The target was the Stage 0 sporulation protein A homolog from Eubacteriales: MRNMSYGVKKKKILIIEDDPVLNQGICLTLGRAEYEIEKAFCLEEARSRYKKESFDLVLLDFNLPDGSGYDFLKEIRQESKESILILTTNDLEIDMIKALGLRVDDYVTKPFSLMVLRARVEALLRCSSMDRRQEID

The starting binder was a nanobody (VHH): QVQLVESGGGLVQAGGSLRLSCAASGSIGIIISQGWYRQAPGKQRELVATINSGGSTRYADSVKGRFTISRDNAKNTVYLQMNSLKPEDTAVYYCRHLVLSDDTVSEYWGQGTQVTVSS

Predicted complex (target, then binder):
Amino acid sequence: MRNMSYGVKKKKILIIEDDPVLNQGICLTLGRAEYEIEKAFCLEEARSRYKKESFDLVLLDFNLPDGSGYDFLKEIRQESKESILILTTNDLEIDMIKALGLRVDDYVTKPFSLMVLRARVEALLRCSSMDRRQEID
Amino acid sequence: QVQLVESGGGLVQAGGSLRLSCAASGSIGIIISQGWYRQAPGKQRELVATINSGGSTRYADSVKGRFTISRDNAKNTVYLQMNSLKPEDTAVYYCRHLVLSDDTVSEYWGQGTQVTVSS
């Protein structure tokens, strides 16, 4: 039985991670019938996919080959309401994001468990469904 | 569970070359990314070069065309070939590995090797 079959849309997730093994591992770990996952391996691809459609969650690894995750975060956060989960290597990046006033919904620092990452993604998407229905009308 | 040892640093004249090596030992899982970072006195650590599991490389703008990252999987060793060195390249150079082992993504760092470029 489809859950909420009347008008229910799959949750759309954008995964931005340049390493193909890690990107695929995250995708497989997050794989669910309720999710539609788009991959980007660099900022250029991320920008292209982000322009084409809306996402419920953006998972952003800050270490990308063609630029800073800060720049992308600034670009999408000016008026967007999607959930953002940051993969980062250190607390200094988190402190910088906070100092710049950029809103993110969760952070995961390396080292991390892929199953813990899945649990955090599921929590963010569950809260988004309850509190922020598709752009709050 | 992974130990990284850098070598190959030293004093070199501007315009010269050095090759850094990073030997990995211990229980090495699946390599996600390997790379080199550097820290000059009074500055933050910065990315120099990385190579991911698929062989794709990334370089800081300040080193593009002069530095080359490579690896030898048989020796569990990552290299940084540094050509056309400048005084601005003077720093402690650190090797970094990002690995996946037992569902856990972990980061390992070496202790660093000093590179000094004299004018």

The site on the target combined helical residues (Pro20, Val21, Leu22, Leu92, Leu114) with loop residues (Asp18, Asp19, Asn63 to Pro65, Thr89, Lys110 to Ser113). The starting nanobody had no reliably predicted position on the target. All structures and binding effects described here were computed, and none was measured. Residues are numbered sequentially along each chain, without an antibody numbering scheme.

In round 1, L98D in the binder's CDR3 ranked lower than the starting design, which remained the baseline. The mutation exchanged a hydrophobic side chain for a carboxylate, but neither sequence could be placed with confidence, so no contact explained the difference.

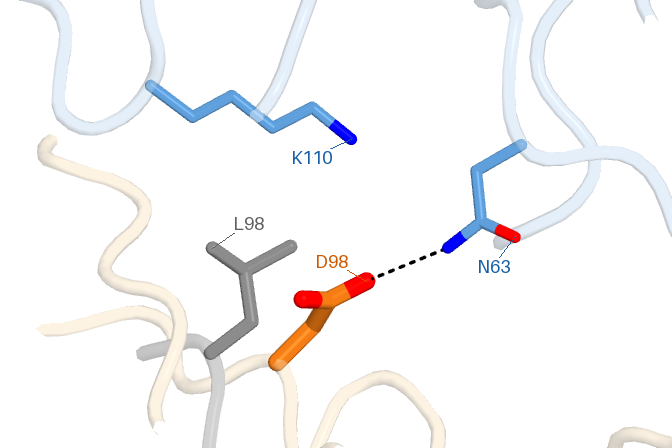
L98D is shown with target Asn63 and Lys110, with the old side chain gray, the new one orange and target residues blue. Throughout, dashed lines are the polar contacts of just the one model drawn; the discussion ignores those that don't recur across predictions.

Round 2 tested D103G, also in CDR3, which outperformed the baseline in silico. A defined complex emerged, in which binder Gly103 formed a backbone-to-backbone hydrogen bond with target Leu114. Glycine has no side chain and adopts unusual backbone angles, which may have let the loop approach closely enough to pair. The mutation was carried forward.

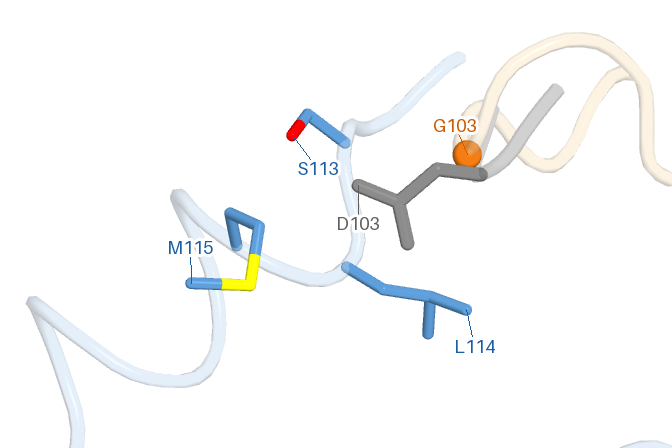
D103G is shown with target Ser113, Leu114 and Met115.

The combination L98A+G103S+V105I+S106V ranked far lower in round 3 and was discarded. In the baseline, binder Leu98 lay against target Lys110, Gly103 bonded to target Leu114, and Ser106 grazed target Pro111. Binder Val105 nestled among target Leu22, Phe112 and Leu114 while pairing its backbone with that of Phe112. The variant had no dependable placement. Disturbing this close fit was a plausible cause, though no single mutation could be blamed.

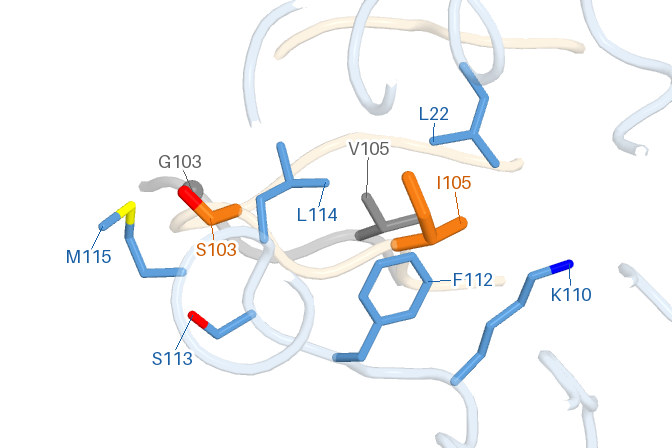
V105I and G103S are overlaid on the earlier pose with target Leu22, Lys110 and Phe112 to Met115.

In round 4, S53F+T104M+V105I+S106L was far inferior by the score and was not kept. Binder Ser53 in CDR2 had lightly touched target Val21, while Thr104 and Val105 rested on target Phe112 and Ser106 skimmed target Pro111. With all four side chains enlarged, the complex became uncertain, possibly through crowding. V105I had also appeared in the previous round, but its own effect was not isolated.

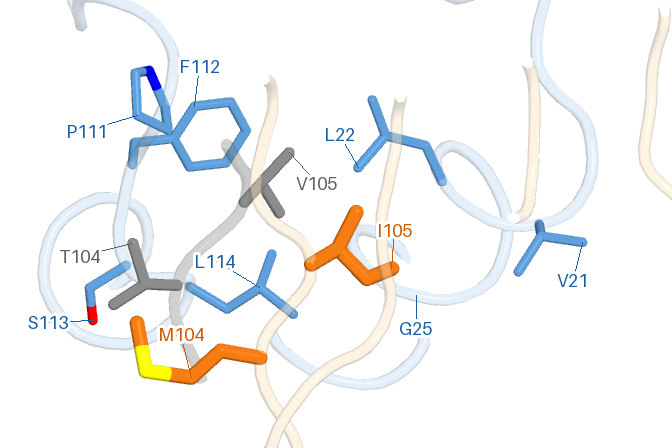
V105I and T104M are shown with target Val21, Leu22, Gly25 and Pro111 to Leu114.

Round 5 introduced I32F in CDR1, which underperformed in silico. Binder Ile32 had packed against target Val21 and Leu22, and Phe32 kept both contacts while reaching target Asp19. Binder Arg96 also no longer sat near the like-charged target Lys110. These apparently helpful changes did not account for the result, and the baseline retained isoleucine.

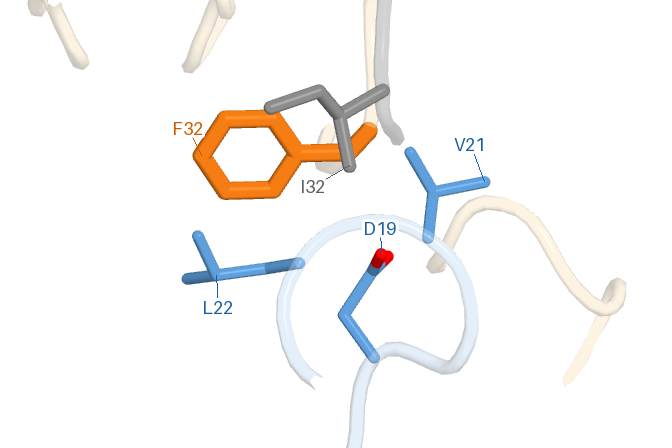
I32F is shown with target Asp19, Val21 and Leu22.

In round 6, S33T+T57L+S101L+T104I ranked higher and became the baseline. Binder Ser33 had hydrogen-bonded to target Asp19, whereas Thr33 only brushed it. Binder Thor104 had packed against target Phe112, whereas Ile104 made glancing contact with Phe112 and Ser113. Positions 57 and 101 had no persistent target contact before or after.

Elsewhere, binder Leu100 gained packing against target Leu114, and binder Arg96 was no longer close to target Lys110. The benefit may therefore have been indirect, through added hydrophobic burial and less repulsion, but it could not be assigned to any one mutation.

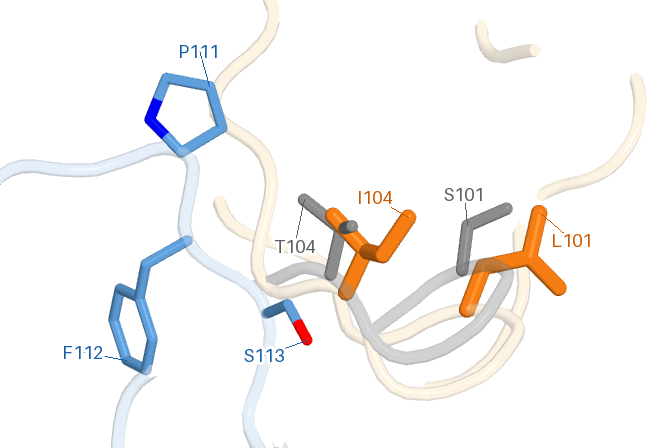
T104I and S101L are shown with target Pro111, Phe112 and Ser113.

R58K in CDR2 ranked about level with the baseline in round 7. Binder Arg58 had made only faint contact with target Asn63 and Leu64. Lys58 preserved the positive charge, hydrogen-bonded to the backbone of target Leu64 and lay against Pro65. The extra contacts brought no evident advantage, and arginine stayed.

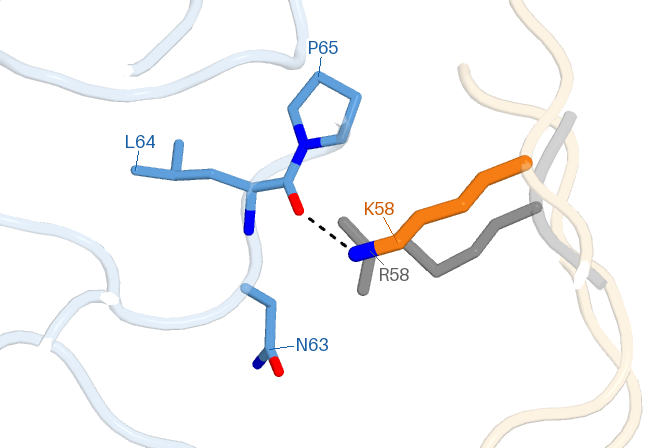
R58K is shown with target Asn63, Leu64 and Pro65.

Round 8 tested S53G, which ranked far lower. In this baseline, binder Ser53 hydrogen-bonded to target Asp19 through both backbone and side chain, and packed against target Val21. With glycine, the nanobody could no longer be placed reliably. Loss of the hydroxyl probably weakened the predicted hold on the carboxylate, and added loop flexibility may have contributed.

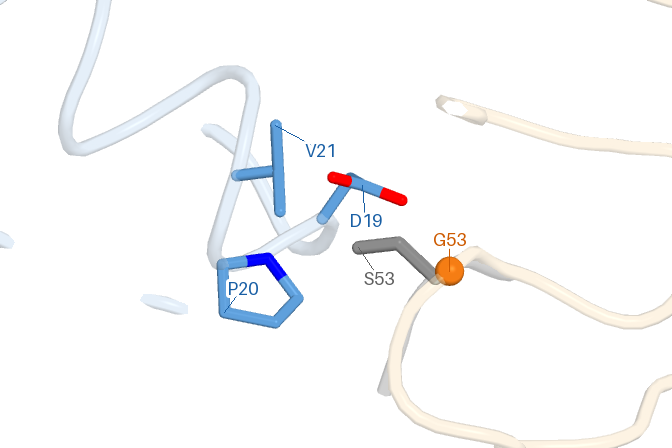
S53G is overlaid on the earlier pose with target Asp19, Pro20 and Val21.

In round 9, I32Y+S53Y+L100V+G103S underperformed by a wide margin in silico. Bulky tyrosines replaced binder Ile32, then resting on target Asp19 and Leu22, and the hydrogen-bonding Ser53. The other mutations altered binder Leu100 and Gly103, both partners of target Leu114. No trustworthy complex remained, and with both regions changed together, their contributions could not be separated.

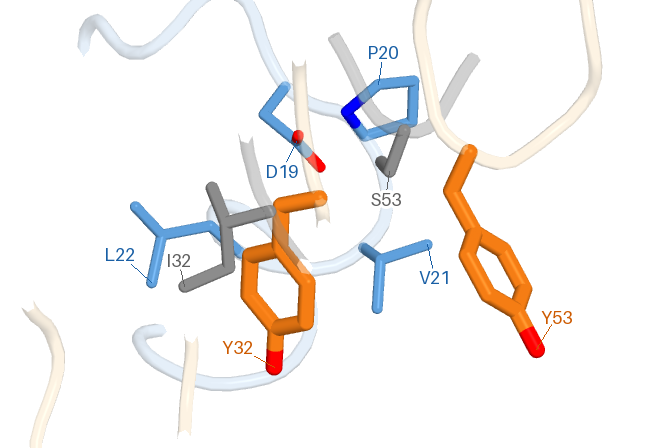
I32Y and S53Y are shown with target Asp19, Pro20, Val21 and Leu22.

G54D, in round 10, was far inferior by the score. Binder Gly54 in CDR2 had just reached target Pro20, and the aspartate variant had no well-defined position. The mutation added bulk and negative charge near target Asp18 and Asp19, so repulsion or strain in the loop were both reasonable explanations.

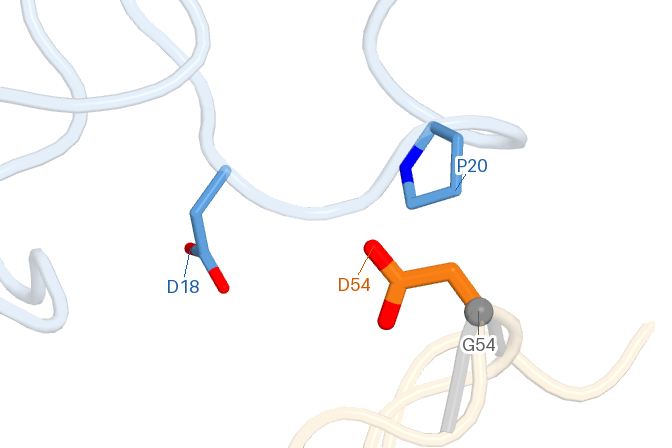
G54D is overlaid on the earlier pose with target Asp18 and Pro20.

In round 11, S53A ranked far below the baseline. Alanine retained the backbone amide and a small side chain that could in principle meet target Val21, yet the placement became uncertain. Since alanine differs from serine only by the hydroxyl, this was the clearest sign that the side-chain hydrogen bond from binder Ser53 to target Asp19 mattered.

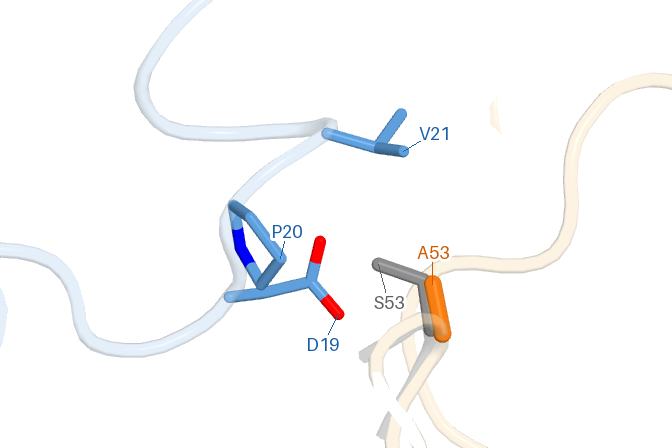
S53A is overlaid on the earlier pose with target Asp19, Pro20 and Val21.

Round 12 brought S53D, which underperformed heavily in silico. A hydrogen-bond donor facing target Asp19 became a carboxylate, which would normally be unable to donate and would repel that partner. No reliable complex was obtained. Together with glycine and alanine, the result suggested that neither smallness nor polarity alone sufficed at binder position 53.

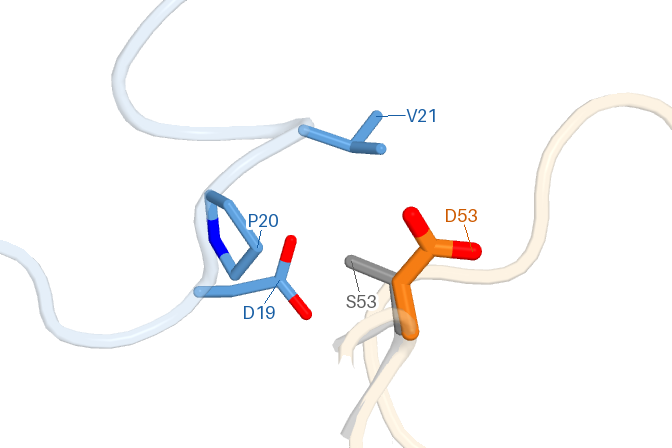
S53D is overlaid on the earlier pose with target Asp19, Pro20 and Val21.

In round 13, I30S+I32L+T33N+G54D ranked far lower. A complex was still defined, but binder Ser30 lost the light contact of Ile30 with target Val21, and Leu32 packed against target Val21 and Leu22 instead of Asp19 and Leu22. Binder Asn33 and Asp54, like their predecessors, only grazed target Asp19 and Pro20, respectively.

Elsewhere, binder Arg58 gained packing on target Pro65, as did binder Glu107 on target Thr89. However, binder Asn52 lost its hydrogen bond to target Asp18, Leu100 left target Leu114, and Arg96 again approached target Lys110. These costs may have outweighed the gains. G54D was a likely contributor, given its result alone.

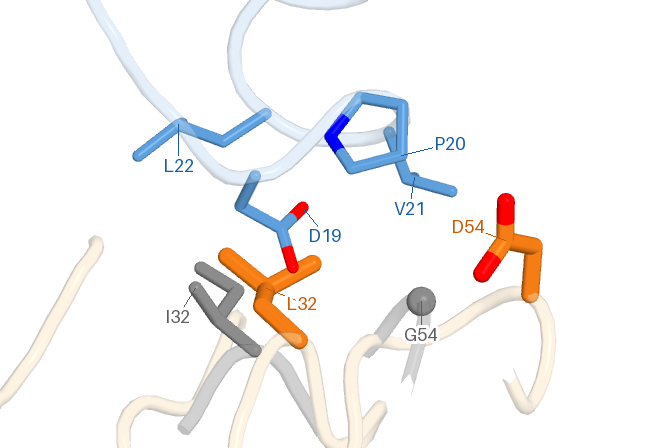
I32L and G54D are shown with target Asp19, Pro20, Val21 and Leu22.

I104V left the ranking essentially unchanged in round 14. Binder Ile104 had skimmed target Phe112 and Ser113, and the smaller valine did the same while also brushing Pro111. The extra carbon of isoleucine appeared to matter little at so light a contact. The round 6 design remained the baseline.

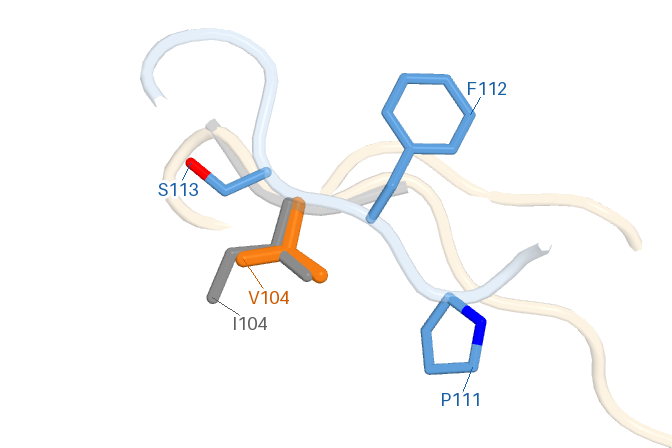
I104V is shown with target Pro111, Phe112 and Ser113.

Round 15 applied I32F to this baseline, and the variant was far superior by the score. Binder Phe32 covered target Asp19, Val21 and Leu22, where Ile32 had packed only against Asp19 and Leu22. Binder Thr33 gained backbone and side-chain hydrogen bonds to target Asp19, while binder Asn52 shifted its hydrogen bond from the side chain of target Asp18 to its backbone.

The ring had met the same residues in round 5, when it ranked lower, so its value evidently depended on the mutations adopted in round 6. Cooperation with the neighboring Thr33 was plausible but was not tested separately. This variant became the baseline.

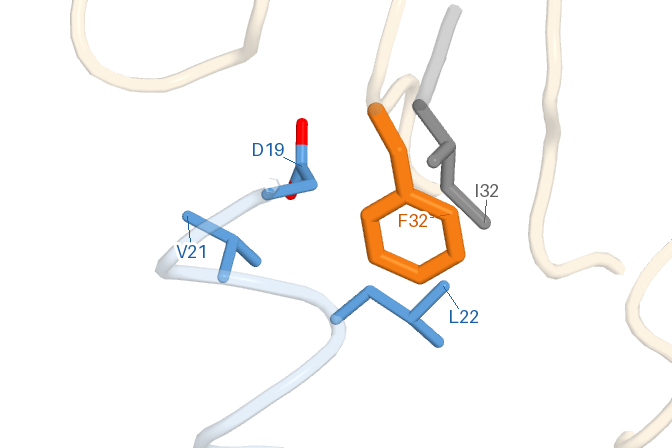
I32F is shown with target Asp19, Val21 and Leu22.

In round 16, N52T in CDR2 ranked lower and was set aside. Binder Asn52 had hydrogen-bonded to the backbone of target Asp18 and packed against Asp19. Thr52 lay against both aspartates but made no such bond, probably because its hydroxyl lacked the reach of the asparagine amide.

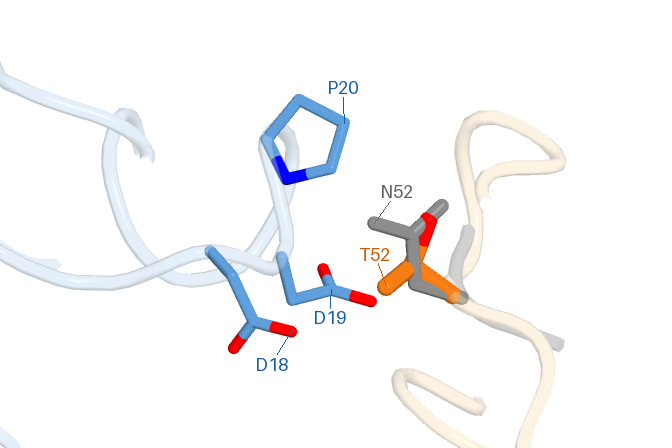
N52T is shown with target Asp18, Asp19 and Pro20.

G54D, applied to the Phe32 baseline in round 17, greatly underperformed in silico. Binder Asp54 packed against target Pro20, which glycine had only grazed. However, binder Asn52 lost its packing on target Asp19, Ser53 its hydrogen bond to the target Val21 backbone, and Arg58 its hydrogen bond to target Asn63. Accommodating aspartate appeared to unsettle the surrounding CDR2, and glycine was retained.

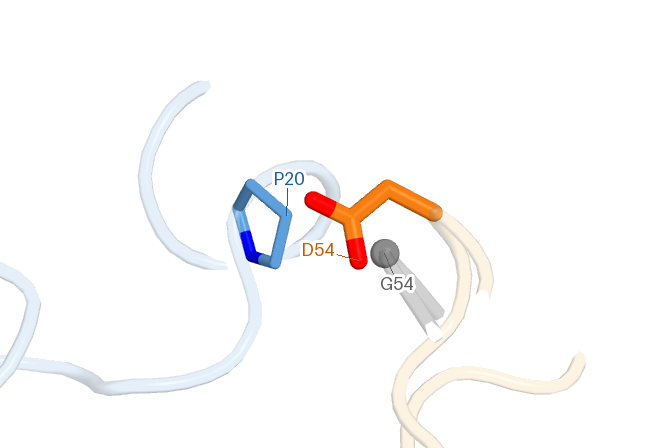
G54D is shown with target Pro20.

The best design overall came from round 15 and carried I32F+S33T+T57L+S101L+D103G+T104I. It ranked far higher than the starting nanobody, and its interface was predicted with confidence.

Its sequence was: QVQLVESGGGLVQAGGSLRLSCAASGSIGIIFTQGWYRQAPGKQRELVATINSGGSLRYADSVKGRFTISRDNAKNTVYLQMNSLKPEDTAVYYCRHLVLLDGIVSEYWGQGTQVTVSS

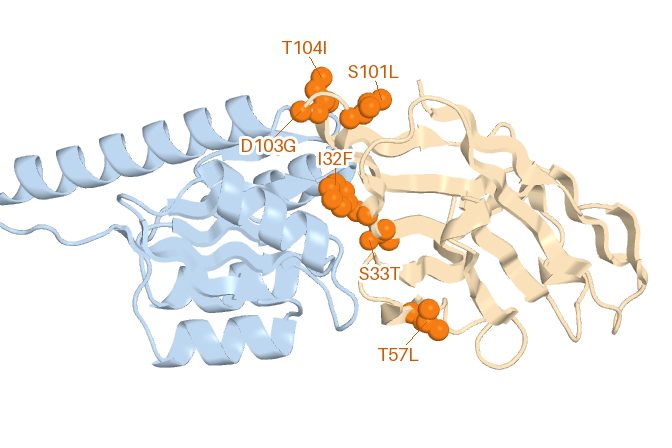
The whole final complex is shown with the target pale blue, the binder pale orange and side chains that differ from the start as orange spheres.

The predictions favored a binder that engaged two regions of this target. Around target Asp18 and Asp19, they favored neutral hydrogen-bond donors: binder Thr33, the amide of Asn52 and especially the small hydroxyl side chain of Ser53. Beside these, an aromatic Phe32 covered target Val21 and Leu22, although it helped only once the round 6 mutations were present.

From target Lys110 to Leu114, the favored design combined backbone pairing with aliphatic packing. Binder Gly103 and Val105 bonded to the main chain of target Leu114 and Phe112, respectively, with Val105 packing against both. Binder Leu100 also met target Leu114, Leu98 lay against target Lys110, and Glu107 rested on target Thr89 and Lys110. Binder positions 58 and 104 tolerated conservative exchanges.

The predictions disfavored aspartate at binder positions 53 and 54, near the acidic target loop, and at 98 and 103 in the starting sequence. They also went against removing the Ser53 hydroxyl, shortening Asn52 to threonine, and replacing several closely fitted interface residues at once.